A phenylalanine on a loop, followed by a second phenylalanine and a proline at the start of a helix, marks the site considered here on an Asp23/Gls24 family envelope stress response protein from Dictyoglomus. The binder is a 75-residue miniprotein. All structures and binding effects are computed rather than measured.

Target sequence: MKEELSYGSVNISKEVIAIIAGIAAQEIEGVAQVGESIASFVKLVSGIPIGRGLKVELIDKDVYIKIPVYVKQNVFFPDVARDIQTHVKEVVESMTGLNVREVNVIIKGVILGKKREEEKVK

Starting binder sequence: QPILFRFRLYEGDEDAVEEIDLPDTPENRAKIRRFQAAVVEEMGEGEFVFSASVVGSPNFRVPPDKVELFLAALQ

In silico complex, binder last:
Amino acid sequence: MKEELSYGSVNISKEVIAIIAGIAAQEIEGVAQVGESIASFVKLVSGIPIGRGLKVELIDKDVYIKIPVYVKQNVFFPDVARDIQTHVKEVVESMTGLNVREVNVIIKGVILGKKREEEKVK
Amino acid sequence: QPILFRFRLYEGDEDAVEEIDLPDTPENRAKIRRFQAAVVEEMGEGEFVFSASVVGSPNFRVPPDKVELFLAALQ
């Protein structure tokens, strides 16, 4: 076995990091969708259960992640954002060995249980 | 080890107006919920952005168009 030299975590692609981050963010209670919702319509074609719109920058071993999310009704936004940040950092660092320097959570909106529950009442 | 919510208020790209730290108390949570509700009501059917960062700069950004809503909620 000549050398199965691995490239280590430094060679992990931005796309792989985004997939890991998206899955971790989806695990947080209060998160309705991660990304731009494309995954809810076409995700089955690729088999990847994450939303699109996550952005990852990788500089040496430092990772910067931007995560757009939609949250459930009646959640406390700061708590949900902090939970996402903490969990995503923990999972990404654990799986990749990289250093997560920033996790920006962008709450793009709220998803109601049924989109016409209250609607049009006035 | 104080638990707090940090908000940075912006007036434009080049002017960070103020940084406000709110301890995590029931009173401050109520104020933040008022801000949160006001943002949702103002946007109506649209989306809203509540940006936050972690690691060295854990804070929540209040964009210029929401600064007045934020300050009003703190009353």

That loop residue, target F76, initially meets binder F5, R29, I32 and R33. Binder F48 and F50 rest against target F77 and I107, while binder A52 pairs its backbone with the target strand at V105. Each round alters the baseline, meaning the best binder so far.

Round 1 tests E47F, and the variant is predicted to bind about as well as the baseline. The binder's loop glutamate forms a salt bridge with target K108, whereas phenylalanine finds no lasting partner. The salt bridge therefore seems to contribute little, as is common for ion pairs exposed to water. The baseline keeps E47.

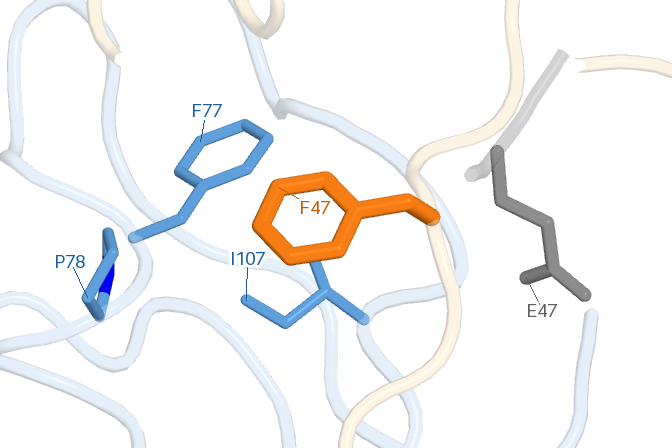
E47F near target F77, P78 and I107, with the old binder overlaid on the new pose, the old side chain gray, the new one orange and target residues blue. Here and below, any dashes link polar atoms that lie close in one sampled model; the description keeps to bonds found in a majority of the models.

For the V54G variant in round 2, predicted affinity rises. Valine in this binder loop leans on target Q85. Glycine instead hydrogen-bonds through its backbone to Q85 and to the backbone of target V103. Binder G56 also gains a bond to Q85, and binder P58 and F60 reach target R82 and A81, respectively, although some packing elsewhere is lost. Glycine's conformational freedom probably lets the chain lie along the target strand. V54G enters the baseline.

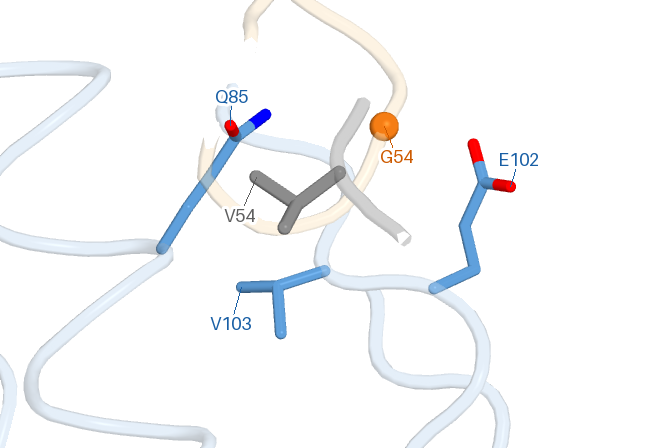
V54G with target Q85, E102 and V103.

Round 3 models G54P with V55R, and the pair appears to impair binding. Proline touches target V103 but loses glycine's hydrogen bonds, consistent with its rigid ring and missing amide hydrogen. Arginine gives up valine's contacts with target R101 and E102, and binder S53 and G56 release target Q85. Either substitution could be responsible, and neither is kept.

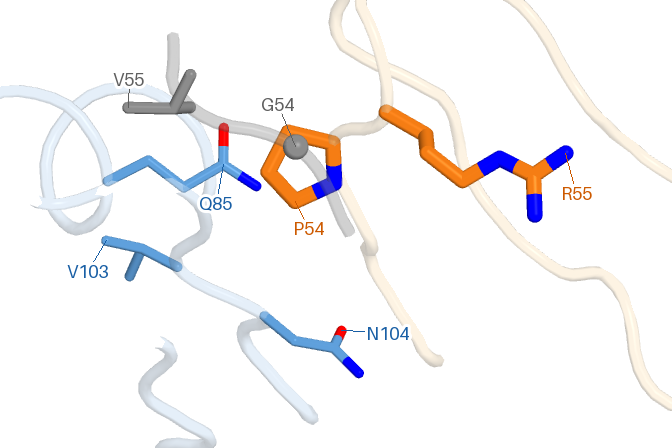
G54P and V55R with target Q85, V103 and N104, the old binder superposed on the new pose.

Against the baseline, F5I with R29L in round 4 is expected to bind worse. On the binder's first strand, isoleucine retains target P78 but loses F76. On its first helix, leucine still meets target F76 but cannot form arginine's salt bridge to D79. Reduced cover of F76 may matter, though the two effects are not separated. The baseline stands.

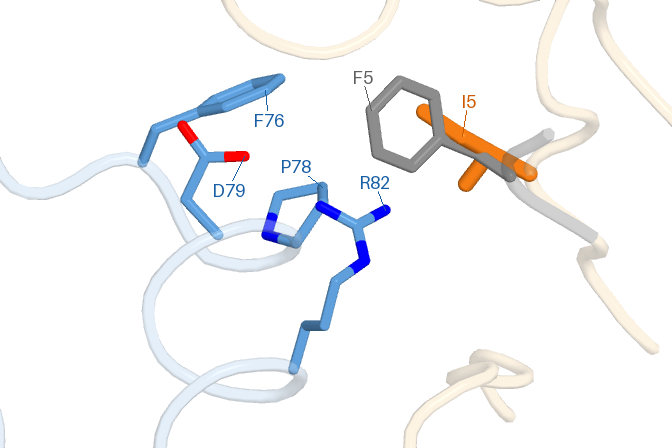
F5I beside target F76, P78, D79 and R82.

In round 5, calculations indicate that R29Y disfavors complex formation. Tyrosine stays against target F76, replaces the salt bridge to D79 with a hydrogen bond, and removes a positive charge near R82. Elsewhere, binder F48 loses target I107 and binder V55 loses target R101, so the bulky ring may shift the fit. R29 is retained.

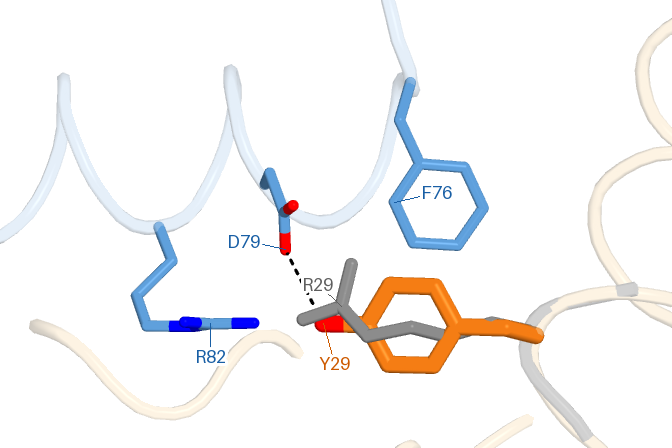
R29Y with target F76, D79 and R82.

Round 6 combines F50P and V55P, and modeled affinity decreases. On the binder's third strand, F50 contacts target F77 and I107 and pairs with the I107 backbone. Proline, which cannot donate a backbone hydrogen bond, touches only target V105. In the binder loop, P55 merely grazes target R101, where valine meets both R101 and E102. Both changes plausibly disturb strand pairing, and both are dropped.

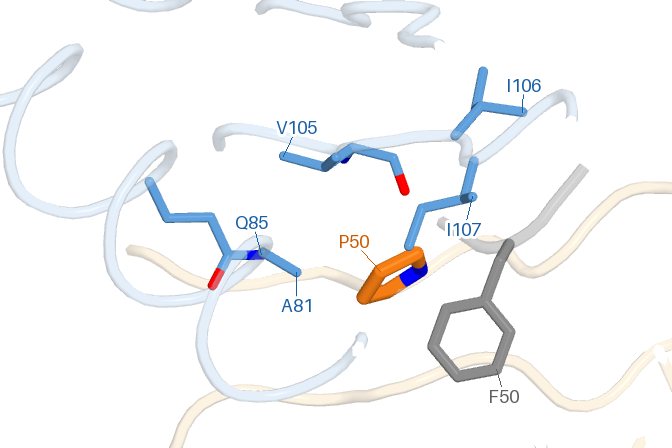
F50P near target V105, I106 and I107, with the old binder overlaid on the new pose.

Round 7 introduces E47L and F60Y, and the variant is predicted to bind less well. Binder E47, which now hydrogen-bonds to target Y70, becomes a leucine that hardly reaches the target. On the binder's fourth strand, tyrosine adds a hydrogen bond to the backbone of target P78 but loses A81. The new bond evidently does not offset the combined losses, and the baseline is unchanged.

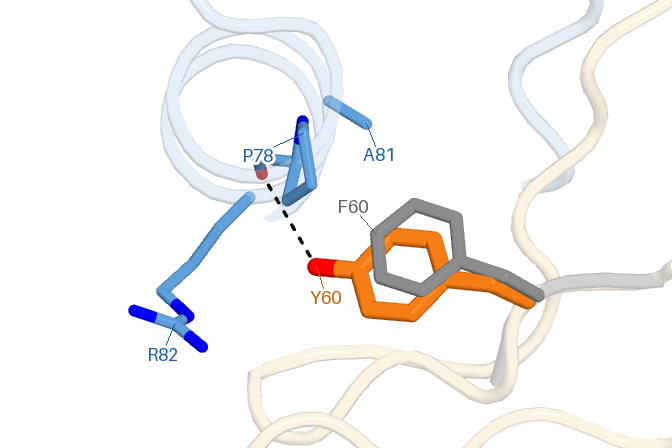
F60Y with target P78, A81 and R82.

For I32L with R33Q in round 8, computed affinity falls. Both binder helix positions still touch target F76, but leucine loses P78. Binder F48 also loses target F77, I107 and its backbone bond to K108, while binder V49 takes up contacts with F77 and I107. This suggests a less favorable alignment of the paired chains, attributable to neither substitution alone. The pair is set aside.

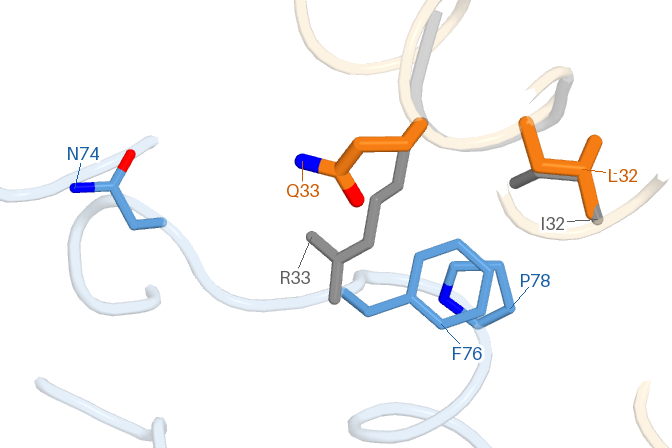
I32L and R33Q with target N74, F76 and P78.

Round 9 models E14G with F50L, which together appear to enhance binding. Binder loop position 14 has no persistent target contact before or after. Leucine 50 gives up side-chain contact with target I107 but preserves the backbone bond and still meets target F77, which binder F60 now reaches too. A smaller hydrophobic residue may let its neighbors close around F77, although a contribution from E14G cannot be excluded. Both are carried forward.

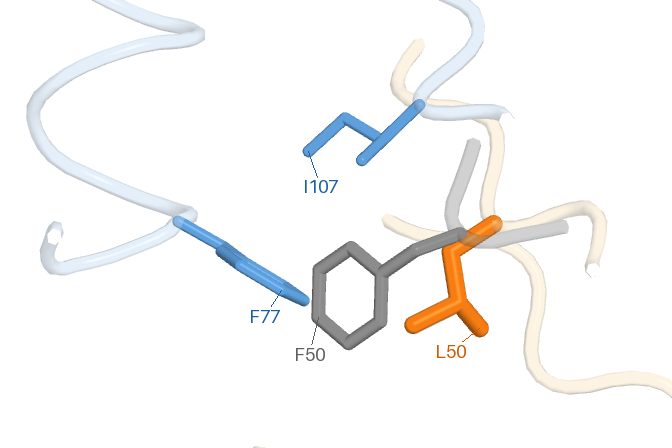
F50L beside target F77 and I107.

Relative to this baseline, F5Y with G54A in round 10 is expected to bind far worse. Tyrosine keeps target P78 but loses F76. Alanine loses the backbone pairing with target V103, and neighboring binder V55 and G56 let go of target R101 and Q85, respectively. Even a methyl group may be hard to accommodate at position 54, but the tyrosine could share the cost. Neither is adopted.

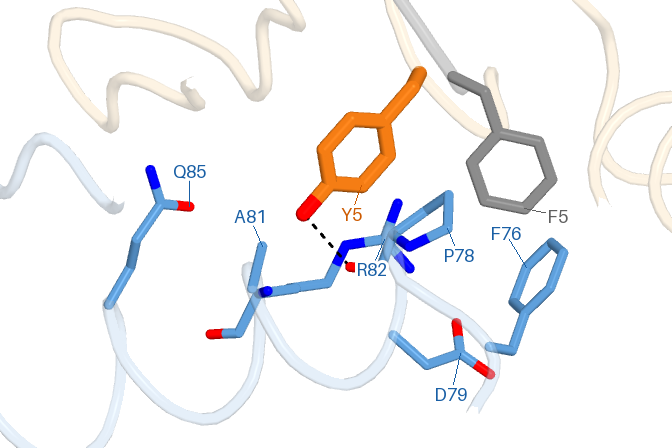
F5Y near target F76, P78, D79 and R82.

In round 11, calculations indicate that R29I with N59V favors complex formation. Isoleucine maintains contact with target F76, shedding both the salt bridge to D79 and the like-charge approach to R82. Binder R33 gains a hydrogen bond to the backbone of target N74. Binder position 59 makes no stable target contact in either form, though valine generally suits a strand. Charge relief or better support of the fold could contribute, and both substitutions join the baseline.

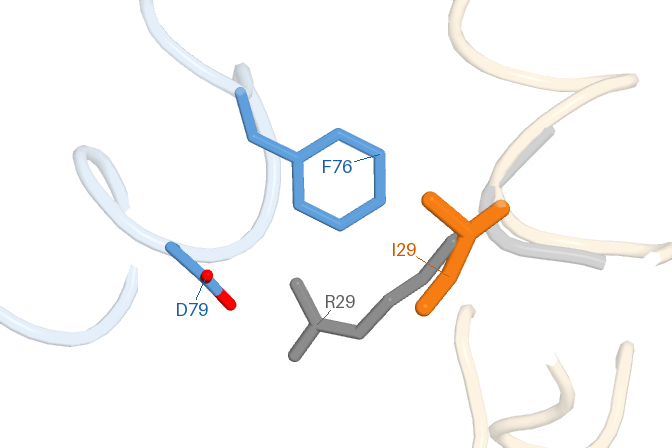
R29I with target F76 and D79.

Round 12 pairs S53E with V55D, and modeled affinity decreases sharply. Glutamate on the binder's third strand keeps the backbone bond to target Q85 but brings negative charge near E102. Aspartate forms a salt bridge with target K89 while losing valine's contacts with R101 and E102. Repulsion and lost packing probably outweigh the new ion pair, and the baseline holds.

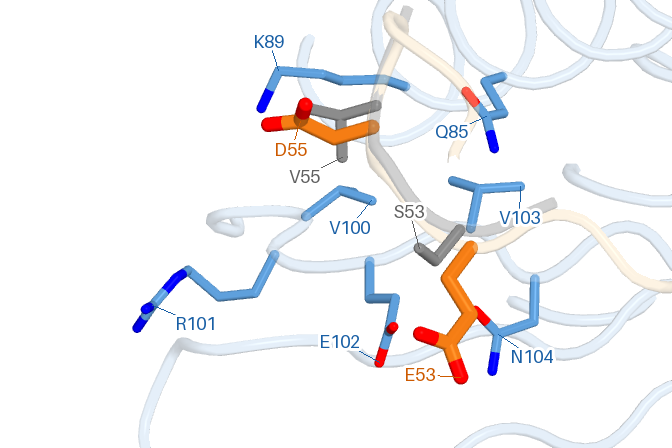
S53E and V55D with target Q85, K89, R101 and E102.

Round 13 tests E45D with V55D, and the variant is predicted to bind much more weakly. Binder loop position 45 goes from no sustained contact to brushing target I38, V110 and L112. Aspartate 55 holds none of valine's contacts with target K89, R101 and E102, and binder R33 and E47 lose their hydrogen bonds to the target. Both substitutions are discarded.

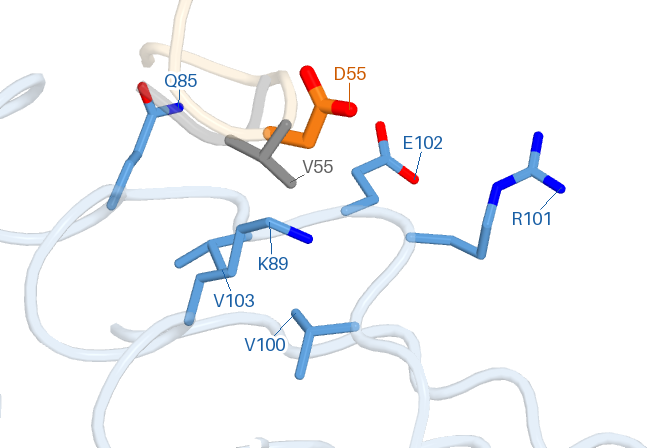
V55D near target K89, V100, R101 and E102.

For V55D alone in round 14, computed affinity falls steeply. Aspartate touches target R101 but not K89 or E102, and the distant bonds to target N74 and Y70 again disappear. This substitution could thus account for much of the previous two outcomes. Valine likely rests on the hydrocarbon portions of long charged side chains, a role poorly served by a short, strongly hydrated carboxylate. V55 stays.

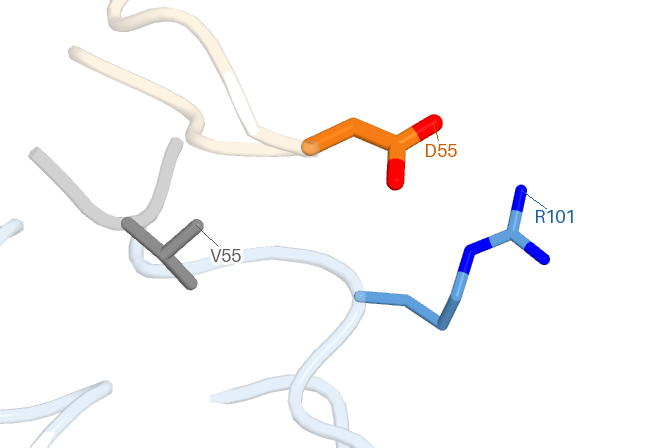
V55D beside target R101, with the old binder superposed on the new pose.

Compared with the baseline, I29R with S53E in round 15 is expected to bind worse. Arginine restores the salt bridge to target D79 along with its proximity to R82. Glutamate gains contact with target N104 but again sits near E102. Each substitution brings like charges together, a plausible cost that this round cannot apportion. Neither is kept.

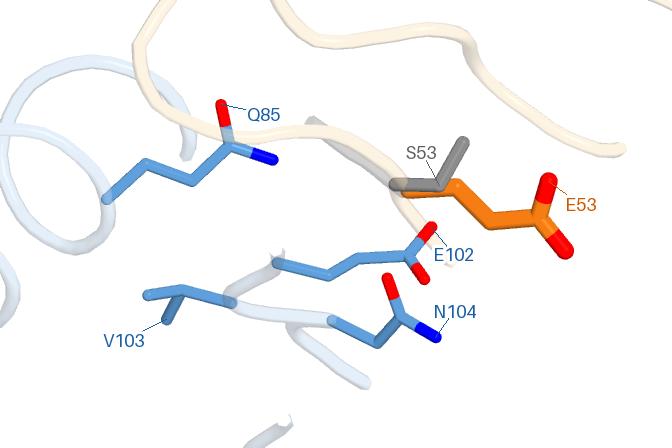
S53E with target Q85, E102, V103 and N104.

In round 16, calculations indicate that F48W with F60I disfavors complex formation. Tryptophan in the binder loop still covers target F77, I107, G109 and V110 but loses K108, including the backbone hydrogen bond. Isoleucine 60 retains target P78 while losing F77 and A81. Phenylalanine may be the better shape at either position, and the baseline keeps it at both.

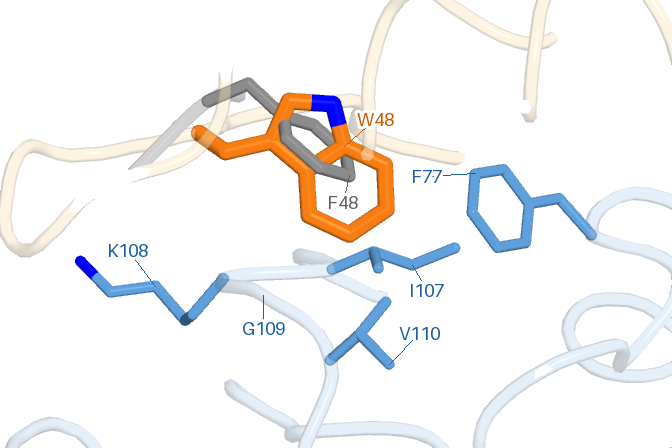
F48W with target F77, I107, K108, G109 and V110.

Round 17 makes the single substitution L50V, and modeled affinity decreases. Valine preserves contact with target F77 and the backbone bond to I107, and adds packing against I107. Binder V40 gains target V110, while binder E47 loses target Y70. These contacts do not clearly explain the outcome. L50 is retained.

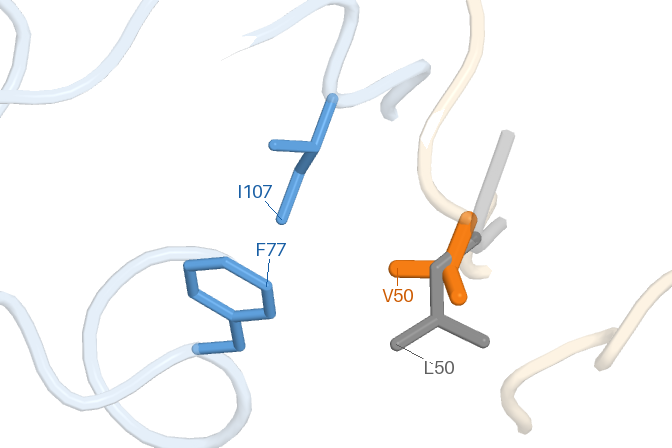
L50V beside target F77 and I107.

Round 18 introduces Q36Y and P58H, and the variant is predicted to bind far worse. From the binder's first helix, Q36 hydrogen-bonds to the backbone of target V75 and F77, whereas tyrosine only lies against F77 and P78. Histidine in the binder loop bonds to target R82 but loses A81, and binder G54 and G56 lose bonds to target E102 and Q85. The forfeited hydrogen bonds are a likely cause, and the pair is rejected.

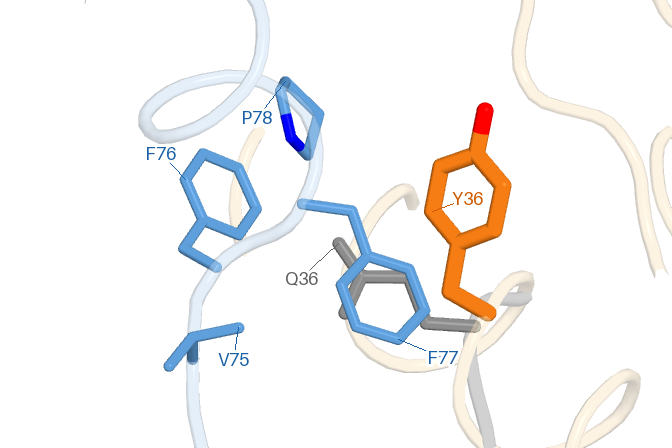
Q36Y with target V75, F76, F77 and P78.

The best design is the baseline established in round 11, carrying E14G, R29I, F50L, V54G and N59V. It is predicted to bind far better than the starting binder, and its interface is modeled with confidence.

Final binder sequence: QPILFRFRLYEGDGDAVEEIDLPDTPENIAKIRRFQAAVVEEMGEGEFVLSASGVGSPVFRVPPDKVELFLAALQ

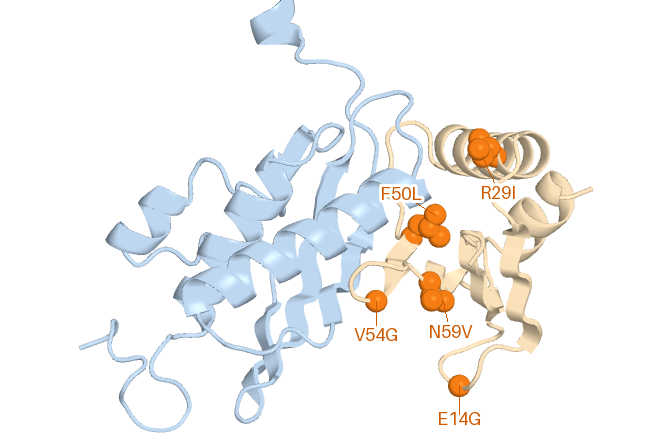
The final complex, with the target pale blue, the binder pale orange and side chains that differ from the start as orange spheres.

The predictions favor a binder that covers target F76, F77 and P78 with well-fitted hydrophobic side chains. Here these are phenylalanines at binder positions 5, 48 and 60, isoleucines at 29 and 32, and leucine rather than valine at 50. Binder Q36 and R33 add polar side chains that reach the adjacent target backbone. Most of these preferences rest on paired substitutions and remain individually tentative.

The predictions also favor backbone pairing from binder positions 48, 50, 52 and 54 to target K108, I107, V105 and V103, with nearby binder backbone groups bonding to target Q85. The clearest preferences are glycine at binder position 54 and nonpolar valine over aspartate at 55, while the starting salt bridge from binder E47 appears dispensable. The modeled outcomes argue against proline at binder positions 50, 54 or 55, negative charge near target E102, and salt bridges gained at the expense of packing.